The target is 5-formyltetrahydrofolate cyclo-ligase from Pseudomonadota.

Target sequence: MSTVSGKDERKSDLRARLVAERQRLTAARRQQLDDQICAHLQRLADRDEGENLAAYIAFNGEPDLMPALEALHHAGRRILLPVVNDQRMHFLRWTPDMAMRPNRFGIPEPVGGPECPPDRLHLVFMPLVAFSPIGTRLGMGAGFYDRTFGFRLDDPDAGPRLVGTAYALQEVDGLPADEWDVPLDAVVTDRGVRRFRA

Starting minibinder sequence: MDFLEFIRVYLSYRVMRRLVKKIAKNKGMKNPSEAQKMVFGPEGREEFKKYLSSEEGKKLFEEVLEEDKKEKEKRQ

In silico complex, binder last:
Amino acid sequence: MSTVSGKDERKSDLRARLVAERQRLTAARRQQLDDQICAHLQRLADRDEGENLAAYIAFNGEPDLMPALEALHHAGRRILLPVVNDQRMHFLRWTPDMAMRPNRFGIPEPVGGPECPPDRLHLVFMPLVAFSPIGTRLGMGAGFYDRTFGFRLDDPDAGPRLVGTAYALQEVDGLPADEWDVPLDAVVTDRGVRRFRA
Amino acid sequence: MDFLEFIRVYLSYRVMRRLVKKIAKNKGMKNPSEAQKMVFGPEGREEFKKYLSSEEGKKLFEEVLEEDKKEKEKRQ
């Protein structure tokens, strides 16, 4: 459990510190943690009947989900990855051999593929910098997920289940939250799945 | 279209992911994010181009393509 309190630290400083902490993982340790996350993610996804699963391409030290995404694709699930335009995030169907193009942030995006509206997704695995014991999350600050899934603030049961993916070391007590921050339904870490809603 | 743009547009992420891992190993990078930023990040473009033009980079890229081809054959 992290010894750092999020209540007394600005979000930008907390982001920088936790990203740095994540970067200190050795390649071998990172691989072990990623394998554990992938295994837990697959088990969670296997229990979900929904066809449309959104995820992300790991960047800047985020957990690498690719083995799990390939396995889920081969098991017949539709994998969607984000494409960003200005302030909007769209989800396009991805397949393992599909060509990818980096966006302006350097994050690979699928080239082509059918779009799935966010409210038609069933499960979303999303990156984060920090999460709290109660399901608050801190992203990189661009607000794409909060804008895209903001409808959840008015109707918590609408659309997909929102599941963060993170290393256990990214847990922070007392993480500040704004009223427009969309909370997580669960988080998958190297230690397992933690649910914040029944 | 130059070689770097072709790679980034037409190769699958699986191939590029392997390339990132191989680069990190060959350059002795402790943090694979450095290689990822070189390959995918906007600020790493010139370094990546120089690396892929080198004899080491060319050999590594060929190795990645060969390994990907073998893995696809195992799935059949």

All structures and binding effects described here are computed predictions, not measurements.

## Step 1: Arg17Tyr

Arg17Tyr, in the binder's second helix, strengthens the modelled interaction and gives the new parent. The starting design has no reliable placement, whereas Tyr17 now hydrogen-bonds to target Asp64 and lies against both Asp64 and Met66. A ring tipped with a hydroxyl probably suits this partly greasy, partly acidic patch.

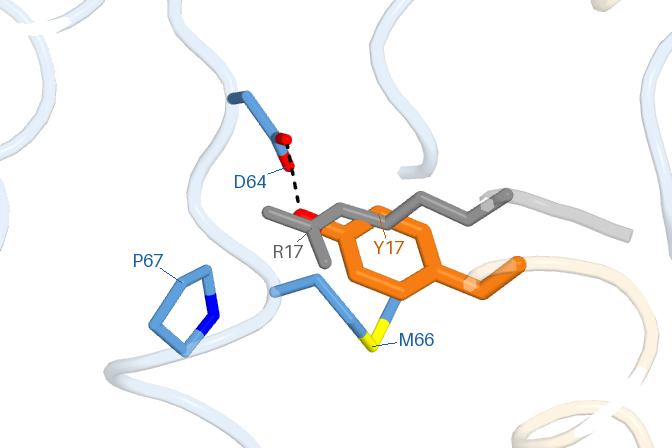
Arg17Tyr, with the old side chain in gray, the new one in orange, and target Asp64, Met66 and Pro67 in blue. Dashes in these pictures mark polar contacts in a single prediction; a bond that most other predictions lack is treated as absent in the text.

## Step 2: Lys30Thr

The loop mutation Lys30Thr leaves the modelled interaction about the same, so the parent stays. Either residue hydrogen-bonds to target Arg30 through its own backbone, which may explain the indifference.

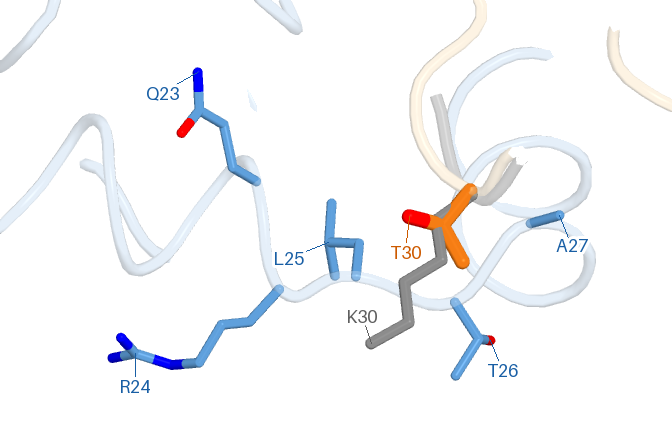
Lys30Thr beside the target stretch from Gln23 to Ala27.

## Step 3: Arg8Val

With Arg8Val, in the first helix, the modelled interaction is essentially unchanged, and the mutation is not kept. Arginine rests against target Pro102, while valine only grazes target Met100, suggesting that the arginine's packing is worth little.

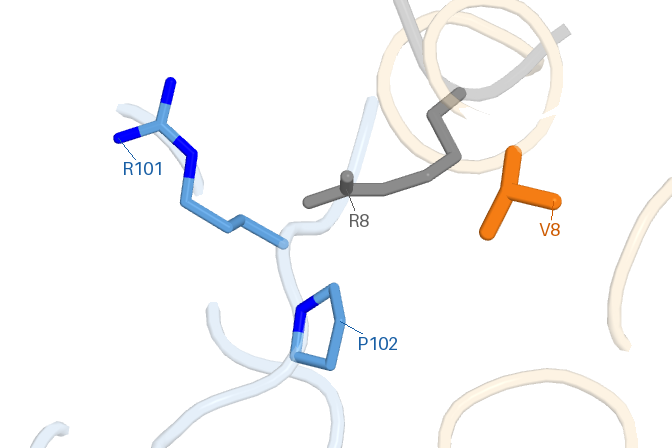
Arg8Val near target Arg101 and Pro102.

## Step 4: Lys21Asn

Lys21Asn, in the second helix, makes the modelled interaction much weaker and is dropped. Lysine hydrogen-bonds to target Gln31 and forms a salt bridge with target Asp64; with asparagine, the binder cannot be placed reliably. The short, neutral amide presumably lacks the reach and charge to serve both partners.

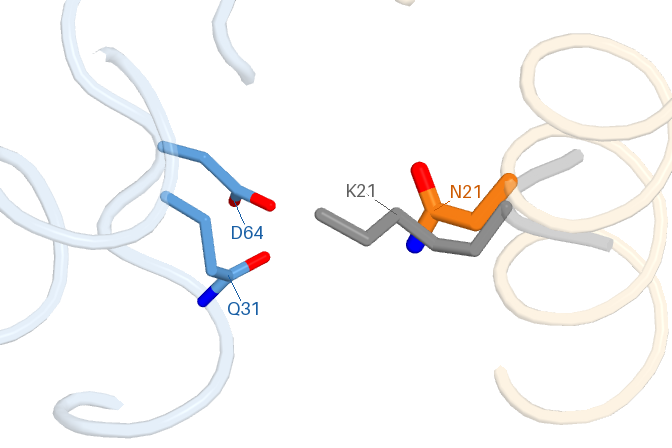
Lys21Asn with target Gln31 and Asp64.

## Step 5: Arg8Tyr

The modelled interaction gets stronger with Arg8Tyr, in the first helix, and the parent takes this mutation. Tyrosine lies against target Pro102 as arginine did, and binder Glu5 gains a salt bridge to target Arg101. Valine also removed the positive charge, without benefit, so the gain may come from the ring settling on proline and positioning the helix.

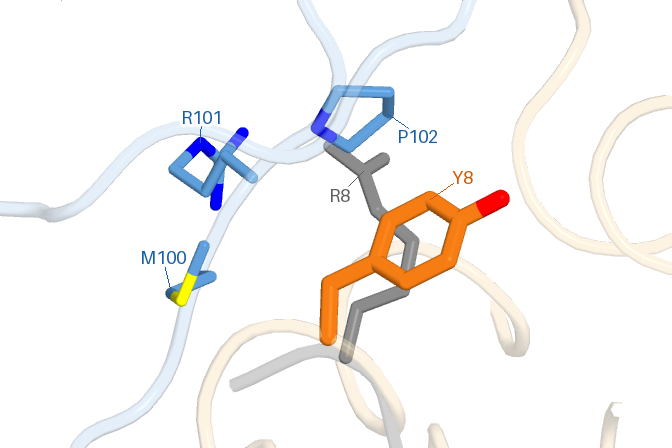
Arg8Tyr beside target Met100, Arg101 and Pro102.

## Step 6: Gly41Asn

Gly41Asn, in the loop after the third helix, weakens the modelled interaction, so glycine stays. Glycine brushes target Gly106, and asparagine adds only a glancing contact with target Phe105, while binder Glu5 loses its bridge to target Arg101. The loop may need glycine's backbone freedom.

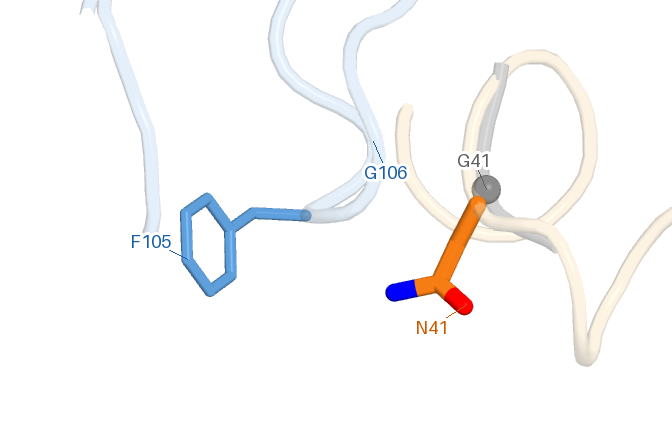
Gly41Asn near target Phe105 and Gly106.

## Step 7: Tyr13Met

After Tyr13Met, in the second helix, the modelled interaction is far weaker, and the parent stands. Tyrosine nestles among target Ile57, Met66, Trp94, Met100 and Pro108, with a main-chain hydrogen bond to the backbone of target Met98. Methionine leaves no dependable binding mode. Though hydrophobic, it probably cannot fill this pocket as a broad, rigid ring does.

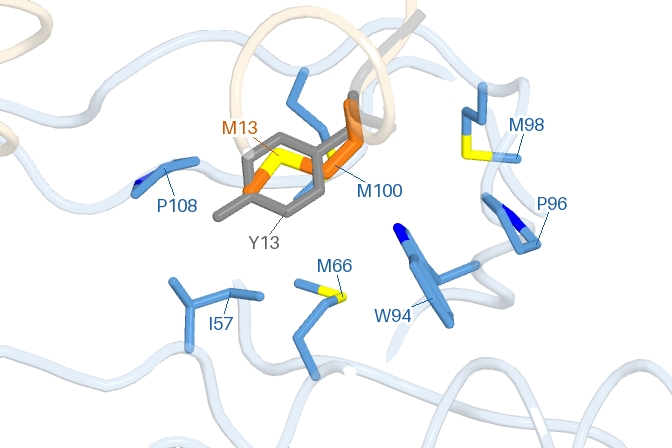
Tyr13Met among target Ile57, Met66, Trp94, Met100 and Pro108.

## Step 8: Glu5Ala

Glu5Ala, in the first helix, greatly weakens the modelled interaction and is discarded. The salt bridge to target Arg101 disappears, alanine finds no lasting contact, and binder Arg75 loses its hydrogen bond to target His74. The charge pair seems to steady the binder beyond its own neighborhood.

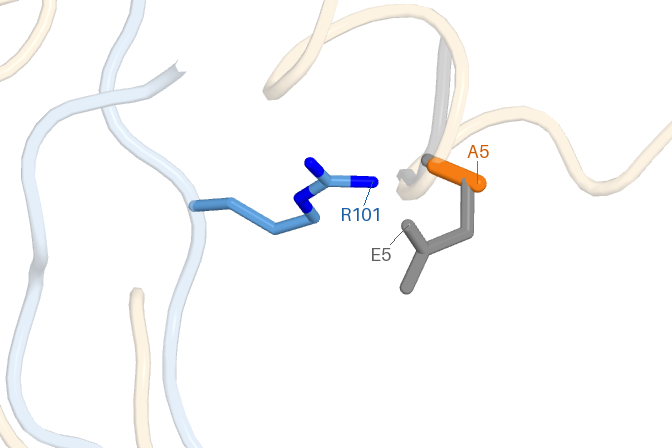
Glu5Ala with target Arg101.

## Step 9: Tyr17Asn

A much weaker modelled interaction follows Tyr17Asn, in the second helix, so tyrosine remains. Asparagine gives up the hydrogen bond and packing at target Asp64 and merely skims target Met66. Binder Lys21 and Lys30 also lose their hydrogen bonds to target Gln31 and Arg30, respectively. Since arginine and asparagine can both donate hydrogen bonds, tyrosine's advantage likely involves its ring.

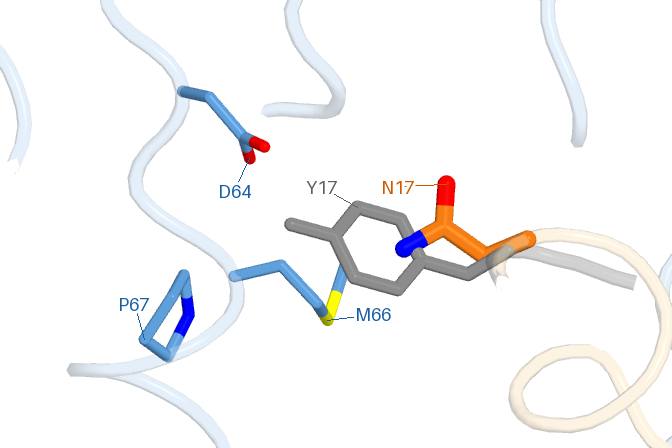
Tyr17Asn beside target Asp64, Met66 and Pro67.

## Step 10: Phe40Tyr

Phe40Tyr, in the third helix, makes the modelled interaction stronger and is carried forward. The ring still meets target Pro102 and Pro108 and now reaches Gly106 too, while binder Tyr13 gains a backbone-to-backbone hydrogen bond with target Pro96. The added hydroxyl shows no hydrogen bond to the target, so a snugger fit is the likelier explanation.

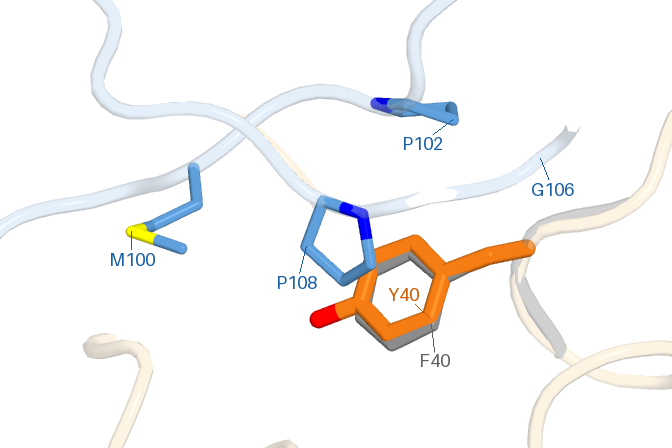
Phe40Tyr with target Met100, Pro102, Gly106 and Pro108.

## Step 11: Gln36Glu

The modelled interaction weakens with Gln36Glu, in the third helix, and the parent is retained. The side chain's hydrogen bond moves from the backbone of target Ala58 to that of Asn60, which binder Ser33 stops bonding to. Binder Pro32 comes against target Arg30, but binder Lys30 and Asn31 lose their contacts there. Glutamate cannot donate a hydrogen bond as glutamine does, which may force this rearrangement.

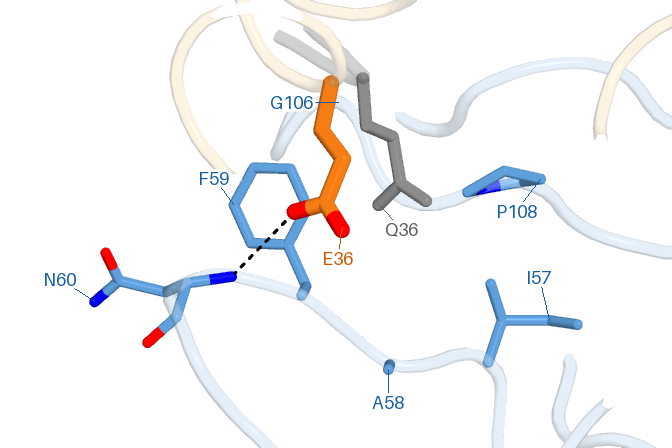
Gln36Glu near target Ile57, Ala58, Phe59 and Asn60.

## Step 12: Val9Tyr

Val9Tyr, in the first helix, makes no appreciable difference to the modelled interaction and is left behind. Valine lightly touches target Ala99 and Arg101, and tyrosine just Ala99. This position appears too peripheral for a ring to help.

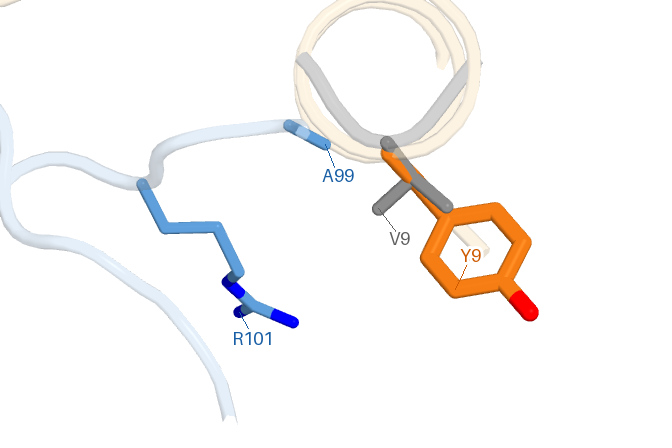
Val9Tyr beside target Ala99 and Arg101.

## Step 13: Asn31Met

Asn31Met, in the loop before the third helix, yields a weaker modelled interaction and is not adopted. Methionine stays against target Arg30 but replaces the hydrogen bond to target Gln23 with simple packing. Binder Ser33 shifts its packing from target Asn60 to Phe59, and binder Gln36 meets target Pro108. These contacts apparently do not repay the lost bond.

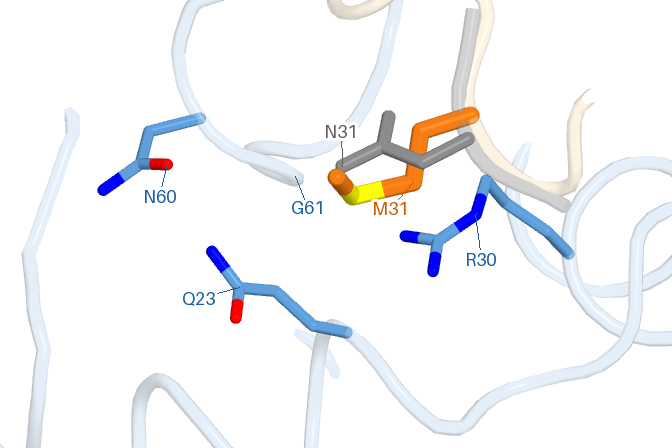
Asn31Met with target Gln23, Arg30, Asn60 and Gly61.

## Step 14: Arg14Glu

With Arg14Glu, in the second helix, the modelled interaction becomes far weaker, so arginine is kept. Arginine forms a salt bridge with target Asp97 and lies against target Pro96, to which it also hydrogen-bonds backbone to backbone. The glutamate variant has no trustworthy placement, plausibly because two negative charges would now face each other.

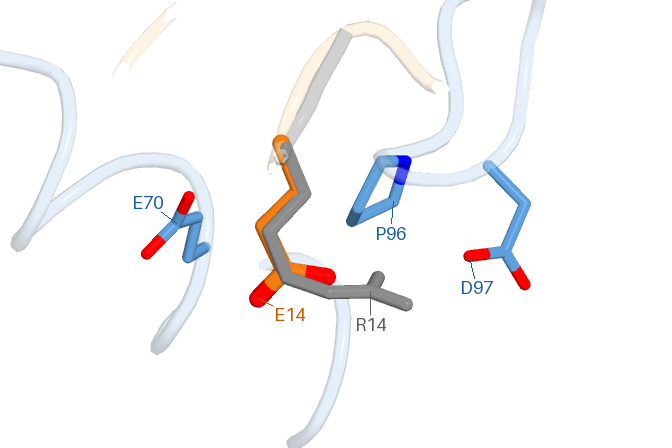
Arg14Glu near target Glu70, Pro96 and Asp97.

## Step 15: Lys72Arg

The modelled interaction holds roughly steady with Lys72Arg, in the fifth helix, and the parent is unchanged. Lysine scarcely reaches target Asp97, and arginine makes no persistent contact, so little seems at stake. Binder Gln36 gains packing against target Pro108 without evident benefit.

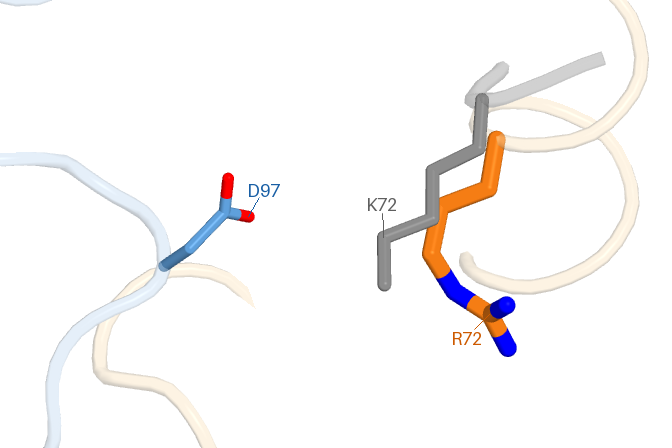
Lys72Arg with target Asp97.

## What the target wants

The best design combines Arg8Tyr, Arg17Tyr and Phe40Tyr. Its modelled interaction is far stronger than the starting design's, and its interface is confidently predicted.

Final sequence: MDFLEFIYVYLSYRVMYRLVKKIAKNKGMKNPSEAQKMVYGPEGREEFKKYLSSEEGKKLFEEVLEEDKKEKEKRQ

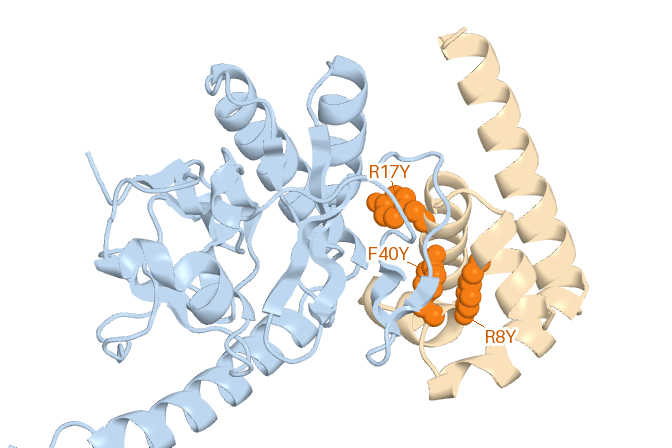
The final complex, with the target in pale blue, the binder in pale orange, and the side chains from Arg8Tyr, Arg17Tyr and Phe40Tyr as orange spheres.

The predictions favor a binder anchored by aromatic rings: Tyr13 in the target's hydrophobic pocket around Trp94, Tyr17 against target Asp64 and Met66, and Tyr8 and Tyr40 against target Pro102. Around these they favor complementary charges, with binder Glu5, Arg14 and Lys21 pairing with target Arg101, Asp97 and Asp64, respectively. They also prefer neutral, hydrogen-bonding amides at binder positions 31 and 36, and glycine at 41.

The changes to avoid, as modelled, are chiefly removing the ring at binder position 13 or 17 and breaking any of those charge pairs. Trading the amides for an acid or a hydrophobe costs less but still hurts, while the mutations tried at binder positions 9, 30 and 72 offer no predicted gain.